# Substitutions in a minibinder against a BolA family transcriptional regulator

The target is a BolA family transcriptional regulator from Alphaproteobacteria.

Target sequence: MTTILTTIETKLRDAFSPSTLLVENESHLHAGHGGAAEHVAEHGNTPSHIHITIQAAQFSDLSRLARHRAVLDAIETEVAVLHAVRMTINPT

Starting binder sequence: NFNIEQARYAILFDEDGNGTVYPDPREGLRLLQNTPGAQLRPEVDEEDGTLDVPALIDGRHYVLVID

This is the structural model for those sequences.
Amino acid sequence: MTTILTTIETKLRDAFSPSTLLVENESHLHAGHGGAAEHVAEHGNTPSHIHITIQAAQFSDLSRLARHRAVLDAIETEVAVLHAVRMTINPT
Amino acid sequence: NFNIEQARYAILFDEDGNGTVYPDPREGLRLLQNTPGAQLRPEVDEEDGTLDVPALIDGRHYVLVID
């Protein structure tokens, strides 16, 4: 069974051939208080928050905004069902 | 005078220049209202390369709305 995190990983490897790639579920950092039960009920087992760390040489030619757009374009379908995707994008 | 209804998503950049993408662009507007020091920047044309992510200034965050 392929998870959304695994799908994101595969798409980013295919698109960028990164030297570093880490896709982390951060939903637990936001589940501790307040609306946590409502959030789980609305989204089920789908992560709400993820963090992507990616390093690839082709980012060296791109602005910071263009780097974020390139990553977003590669995983647009997966991002659409999340609440937030934190991105750490390094050129080298 | 930005046009949120033409936006497809929002990106909030932190002090280190890392962006958080919110697929609901209205979340970017709510964050701007509730995050001290955040500034709204309208989407800019990148075709000529004249605008990059604004430099972070002393802990300010920038919200970009991208169509």

None of these binders has been made or tested; their structures and binding outcomes are all computed predictions.

## E5D, R8K, Y9R and H61R

Q: Do E5D, R8K, Y9R and H61R in the binder strengthen or weaken the complex?

A: They are predicted to strengthen it, and this variant becomes the parent sequence on which further substitutions are made. Like the tyrosine before it, R9 on the binder's first strand lies against target L72, but its positive tip adds a salt bridge to target D73. R8K gives up a bridge to target E76, while binder positions 5 and 61 make no lasting contact.

Elsewhere, binder D48 gains contacts with target L65 and R69, binder N18 eases off target T88, and binder G19 loses a hydrogen bond to target H68. The new bridge may help, but no single substitution can take the credit.

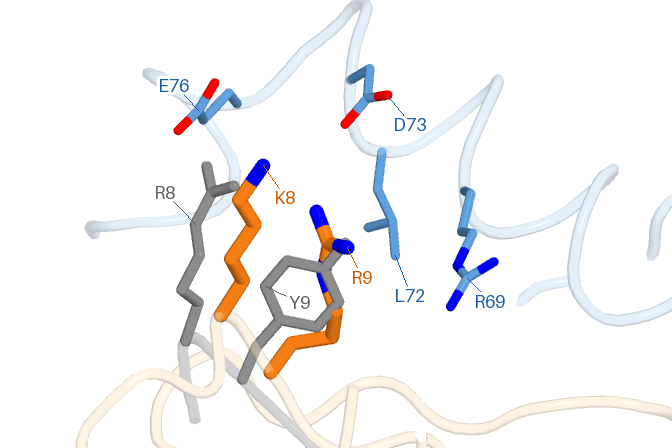
Y9R and R8K near target R69, L72, D73 and E76, with old side chains gray, new ones orange and target residues blue. The close-ups each come from a single predicted structure, whose polar contacts are dashed; some don't hold up in repeat predictions, and the text doesn't count them.

## F13E, V21L, P23M and D48M

Q: Do these substitutions strengthen how the binder holds onto the target?

A: No, predicted binding gets far weaker, and the parent sequence stays. In it, F13 covers target R64 and H68, V21 meets target L72 and M87, P23 touches target V79, and D48 engages target L65 and R69. The variant cannot be placed reliably, so its contacts are unknown. Disturbing so much packing at once is a plausible cause.

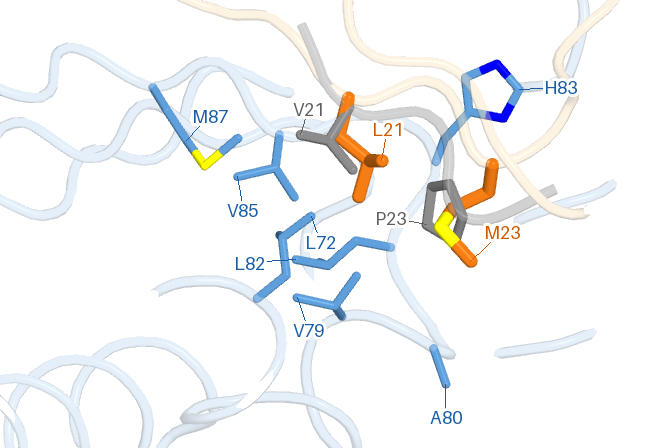
V21L and P23M with target L72, V79, V85 and M87.

## R9Y, E27D, D45N and E47R

Q: Would this set likely compromise the binder's hold?

A: Unlikely; the modelled hold stays about the same, and the parent sequence is kept. Binder Y9 retains target L72 but cannot form the salt bridge to target D73. In the binder's helix, the shorter D27 still touches target H83, without the former hydrogen bond. Binder positions 45 and 47 remain out of steady contact.

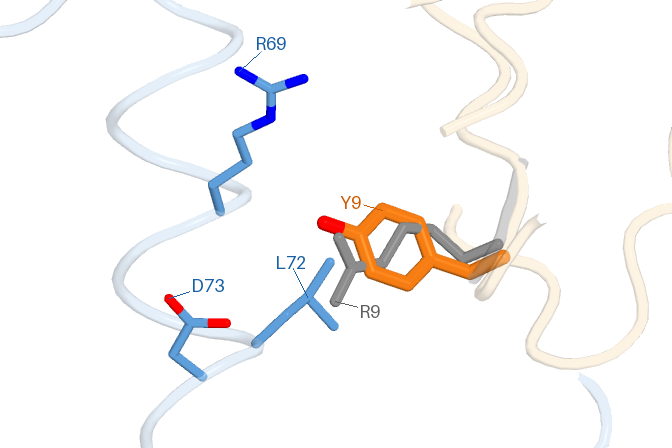
R9Y beside target R69, L72 and D73.

## G19L and V65F

Q: Do G19L and V65F strengthen or weaken the complex?

A: They weaken it greatly in the prediction and are dropped. On the binder's second strand, L19 keeps glycine's backbone hydrogen bond to target M87 and adds packing against target H68 and M87. On its fifth strand, F65 meets target L65 more fully than valine does. However, binder F13 loses target H68, binder T20 loses target R86, and binder R9 loses its salt bridge. The added bulk may displace established contacts.

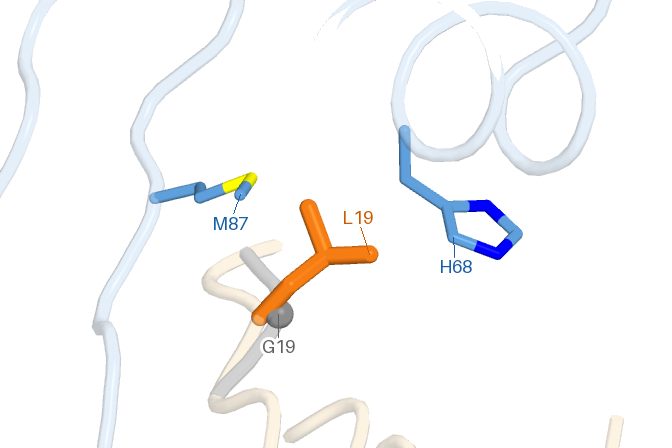
G19L beside target H68 and M87.

## R9Q, F13L, D48E and D67E

Q: Does this combination strengthen the binder's grip?

A: No, computed binding stays roughly where it was, so the parent sequence stands. Binder Q9 keeps target L72 without the salt bridge, and binder L13 keeps target H68 while trading target R64 for L65. Binder E48 only grazes target R69, to which binder E67 preserves a salt bridge. New packing of binder I11 and V65 against target L65 may offset the losses.

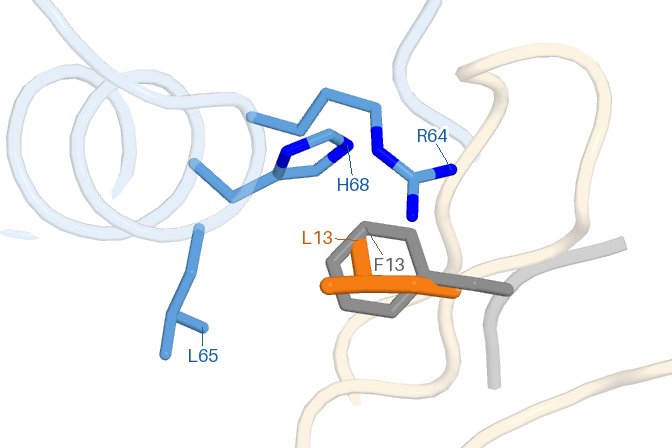
F13L with target R64, L65 and H68.

## P23V

Q: Would P23V likely compromise the hold on the target?

A: Unlikely; the predicted hold is about the same, and the substitution is not adopted. In the loop after the binder's second strand, valine keeps proline's contact with target V79. It also touches target H83 and forms a backbone hydrogen bond with it, plausibly using the amide hydrogen that proline lacks. Binder R9 loses its salt bridge among other shifts, so gains and losses may cancel.

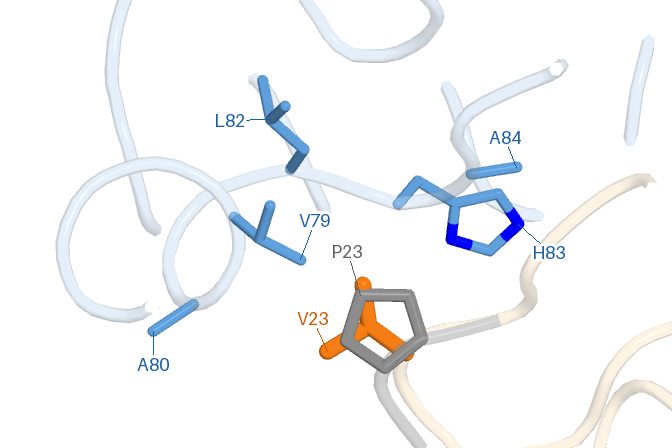
P23V near target V79, L82 and H83.

## F13W, N18F, Y22I and P23V

Q: Do these substitutions make the complex stronger or weaker?

A: Weaker, by prediction, so none is kept. Binder W13 still covers target R64 and H68, and binder V23 again bonds to the backbone of target H83, now packing against target L82 instead of V79. Y22I gives up target A84, and N18F loses faint contacts with target M87 and T88. Poorer packing along the second strand, or tryptophan's size, could be responsible.

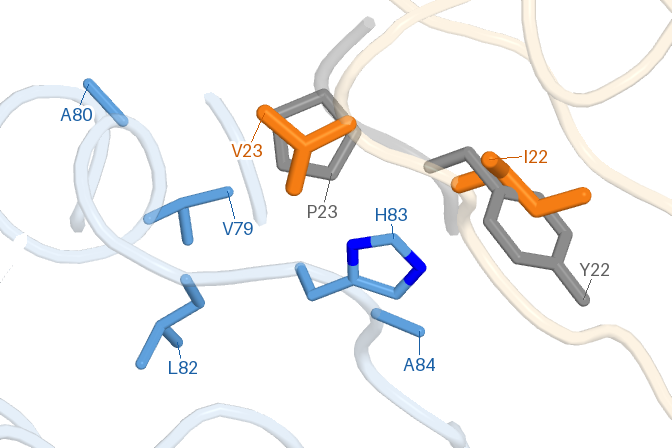
P23V and Y22I with target V79, L82, H83 and A84.

## F13Q, Y22H, D48G and D67S

Q: Does this variant hold onto the target more strongly?

A: No, binding is expected to be far weaker, and the parent sequence remains. No dependable arrangement of the complex emerges. The variant replaces the binder rings lying against target R64, H68 and A84, and removes both binder aspartates that contact target R69. Losing hydrophobic surface and complementary charge together may be too much.

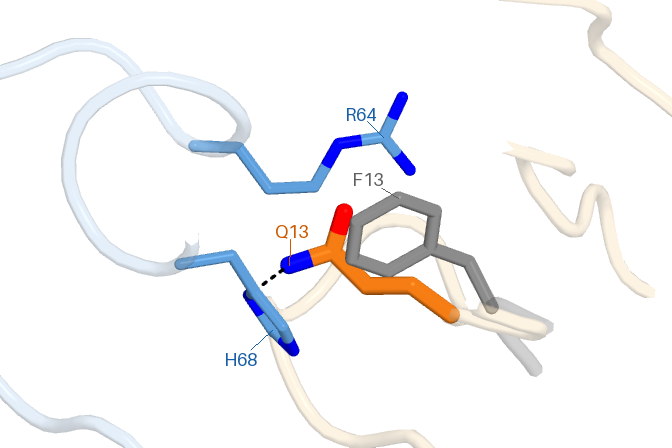
F13Q beside target R64 and H68.

## G17Y, V21F, P23I and D48Q

Q: Would these substitutions likely compromise the binder's hold?

A: Yes, severely in the prediction, and they are discarded. Binder F21 keeps its backbone bond to target V85 and its contact with target L72, but leaves target M87 and reaches target V79. Binder I23 shifts to target A80, and binder R9 comes off target L72, suggesting that the ring crowds its neighbors. Binder Y17 settles against target R64, while D48Q loses the hydrogen bond to target R69.

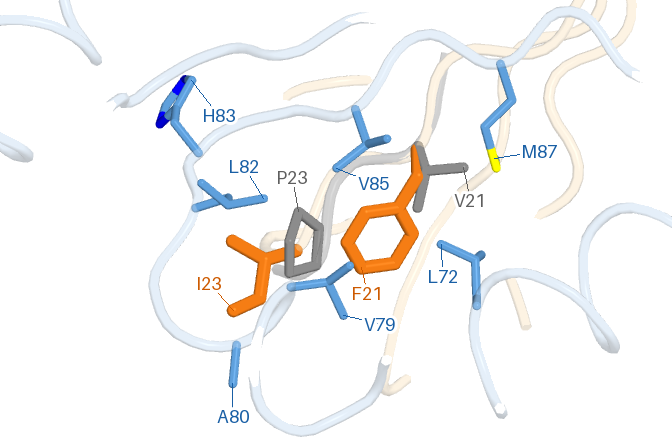
V21F and P23I among target L72, V79, A80, V85 and M87.

## N1Q and R9Y

Q: Do N1Q and R9Y strengthen or weaken the complex?

A: They weaken the modelled complex, so the parent sequence stays. Binder position 1 has no stable contact either way. Binder Y9 rests on target L72 but forfeits the bridge to target D73. That loss may matter, although R9Y is tolerated alongside E27D, D45N and E47R, so the accompanying substitutions seem to count too.

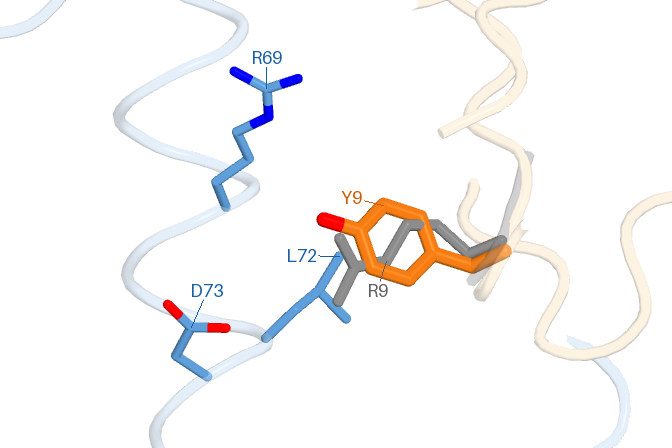
R9Y with target R69, L72 and D73.

## G17D

Q: Does G17D strengthen how the binder holds on?

A: No, predicted binding is roughly unchanged, and glycine is retained. Binder G17, on the second strand, only brushes target R64 and H68. Aspartate forms a salt bridge with that arginine, and binder G19 regains its hydrogen bond to target H68. The cost of drawing water away from the charges may cancel their attraction.

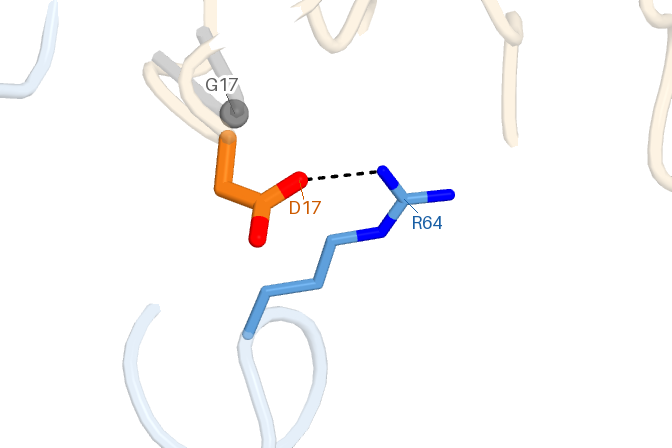
G17D beside target R64.

## R9A, I11V, F13M and V65K

Q: Would this set likely loosen the hold on the target?

A: Yes, the computed hold weakens, and the set is left behind. The small binder A9 loses the salt bridge and scarcely reaches target L72. Binder V11 and M13 preserve their positions' contacts around target H68, and binder V11 and K65 gain packing against target L65. These additions apparently fail to repay the loss of a long side chain at position 9 and a ring at 13.

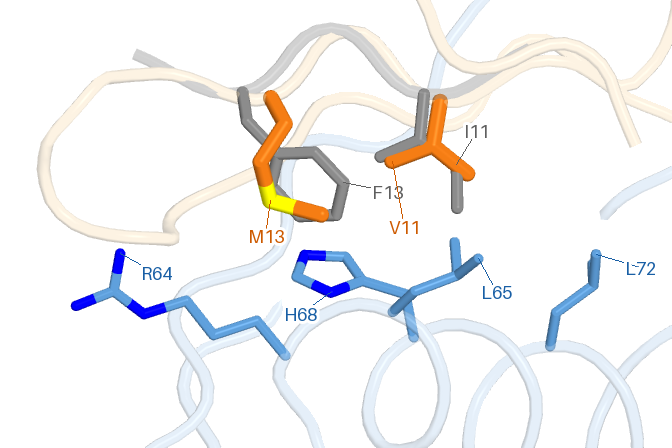
F13M and I11V with target R64, L65, H68 and L72.

## R9I, F13W, D14S and L31A

Q: Does this combination strengthen or weaken the complex?

A: It is predicted to weaken it sharply, leaving the parent sequence in place. The variant has no trustworthy bound structure to inspect. Binder I9 cannot form a salt bridge to target D73, W13 enlarges a contacting ring, and D14S removes a negative charge near target R64. Binder L31 has no steady target contact, so shortening it might instead affect the fold.

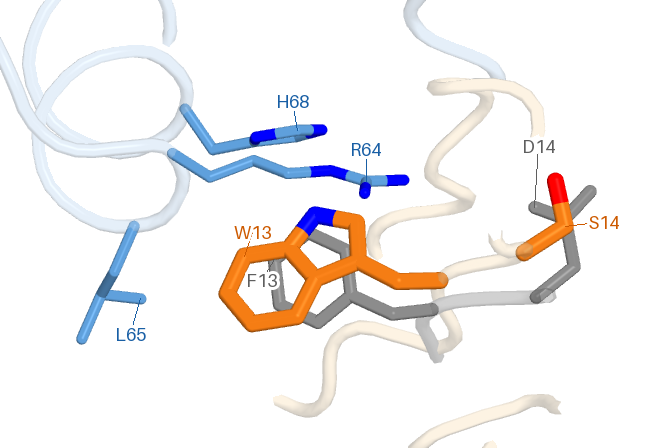
F13W and D14S near target R64, L65 and H68.

## F13W and L31Q

Q: Do F13W and L31Q strengthen the binder's grip?

A: No, modelled binding gets weaker, and neither is carried forward. Binder W13 keeps target R64 and H68 and adds target L65, while Q31 in the binder's helix just grazes target H83. These contacts do not explain the decline. Every variant with W13 fares worse, though none tests it alone.

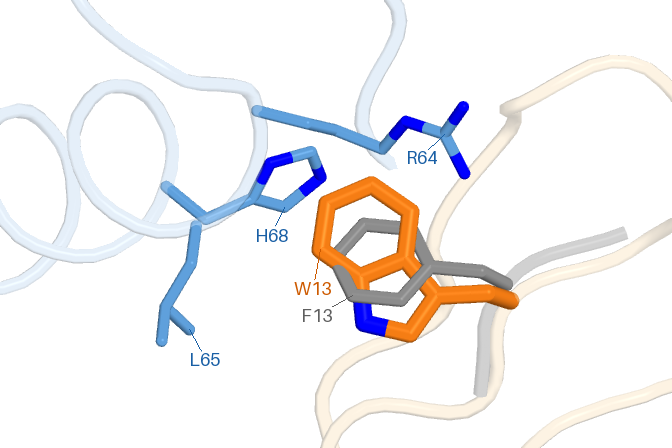
F13W with target R64, L65 and H68.

## I4L, D5E, R9Y and R60K

Q: Would these substitutions likely compromise the hold?

A: Yes, the hold is expected to weaken, so the parent sequence is kept. The conservative changes at binder positions 4, 5 and 60 involve no lasting target contact. Binder Y9 again keeps target L72 and loses target D73, a possible cost in this setting even though binder G19 recovers its bond to target H68.

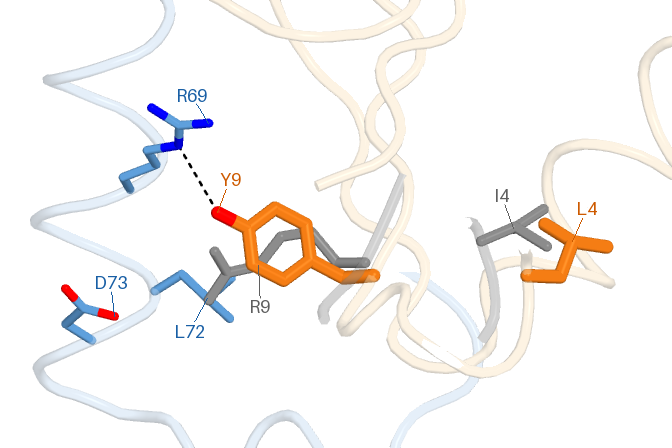
R9Y and I4L, shown with target R69, L72 and D73.

## Q6H and E27G

Q: Do Q6H and E27G strengthen or weaken the complex?

A: They strengthen it in the prediction, and this variant becomes the parent sequence. Binder loop position 6 makes no steady contact before or after. E27G removes the side chain that touches and hydrogen-bonds to target H83, while binder G19 regains its bond to target H68. That bond also appears in variants that fare worse, so the contacts leave the gain unexplained.

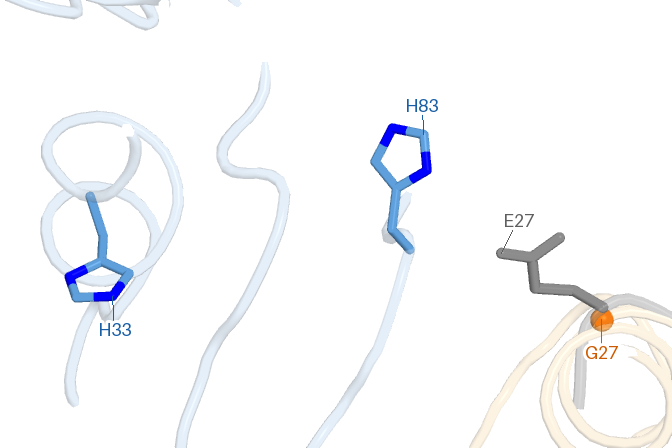
E27G with target H33 and H83.

## P54Y

Q: Does P54Y strengthen how the binder holds onto the target?

A: Yes, it strengthens predicted binding and joins the parent sequence. Neither residue at this position on the binder's fourth strand steadily contacts the target. Binder G19 even loses its bond to target H68, and binder T20 eases off target R86. The benefit may lie within the fold, since tyrosine generally suits a strand better than proline does.

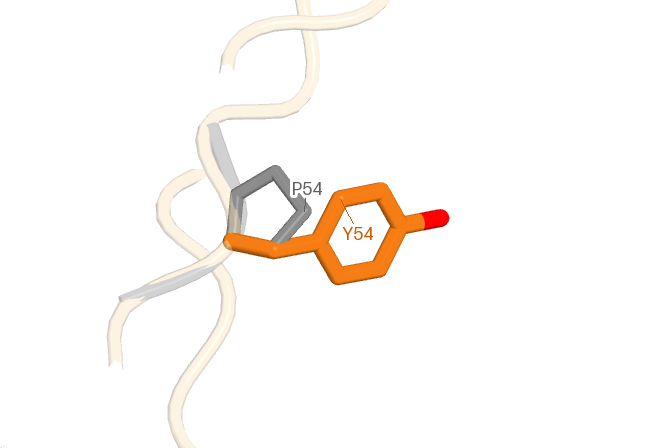
P54Y, with no target residue close enough to be drawn.

## F13T, T20Y, V21N and P23F

Q: Would this set likely compromise the binder's hold?

A: Yes, the computed hold is far weaker, and the parent sequence stands. The variant's placement is too uncertain to assign contacts. F13T removes the ring covering target R64 and H68, and V21N offers a polar amide to the hydrophobic target L72 and M87. T20Y and P23F add bulk nearby. Any of these could upset the interface.

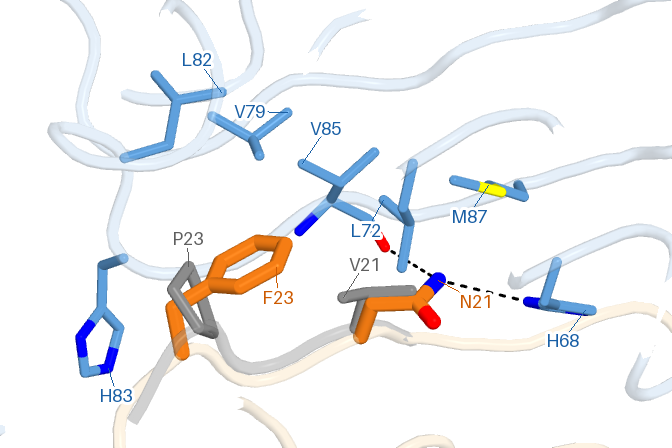
V21N and P23F with target L72, V79, V85 and M87.

## N1P

Q: Does N1P strengthen or weaken the complex?

A: It weakens the predicted complex, so asparagine stays. The binder's first residue lies in a loop and has no persistent target contact in either form, so the interface offers no explanation.

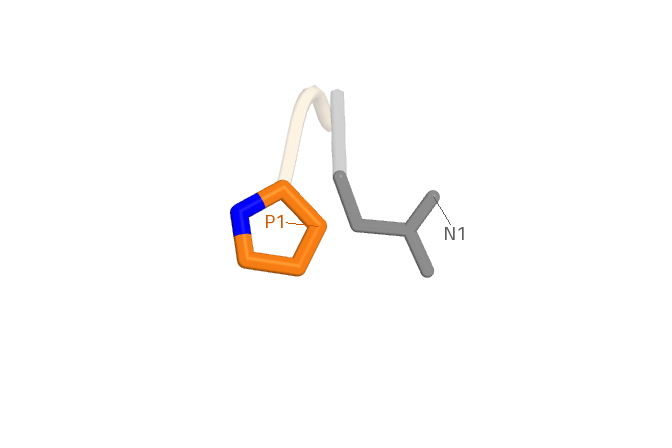
N1P, with no target residue near enough to show.

## The resulting design and what the predictions favor

The best design is the variant that introduces P54Y. It carries E5D, Q6H, R8K, Y9R, E27G, P54Y and H61R, and is predicted to bind far better than the starting binder, with a confidently modelled interface.

Final binder sequence: NFNIDHAKRAILFDEDGNGTVYPDPRGGLRLLQNTPGAQLRPEVDEEDGTLDVYALIDGRRYVLVID

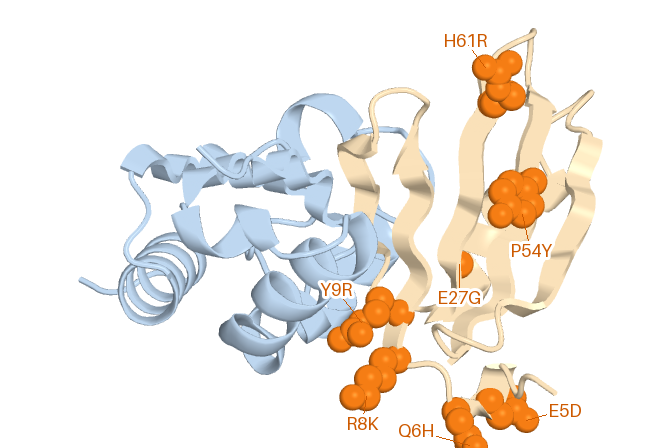
The whole final complex, with the target pale blue, the binder pale orange and side chains that differ from the start as orange spheres.

The predictions favor a binder strand paired with the target's, with backbone hydrogen bonds from binder G19 to target M87 and from binder V21 to target V85. Glycine suits position 19 and a compact hydrophobic side chain suits 21. Alongside them, binder Y22 rests its ring on target A84, and binder P23 meets target V79, with valine a tolerated alternative.

Against the target's helix, they favor hydrophobic binder residues: I11 on target H68, and F13 on target R64 and H68, with leucine at 13 tolerated in one combination. Binder R9 supplies both packing on target L72 and a salt bridge to target D73, despite the like charge of target R69 nearby, although some variants lose that bridge without a net penalty. Binder D67 offers target R69 a negative partner, while binder D48 touches target L65 and makes a backbone hydrogen bond to target R69.

The predictions disfavor variants with bulk at binder positions 19 or 21, polar residues at 13 or 21, or tryptophan at 13, though all of this evidence comes from combined substitutions. They do not automatically reward an extra hydrogen bond or salt bridge, and they can favor a residue that suits the binder's own structure away from the interface, as tyrosine appears to at position 54.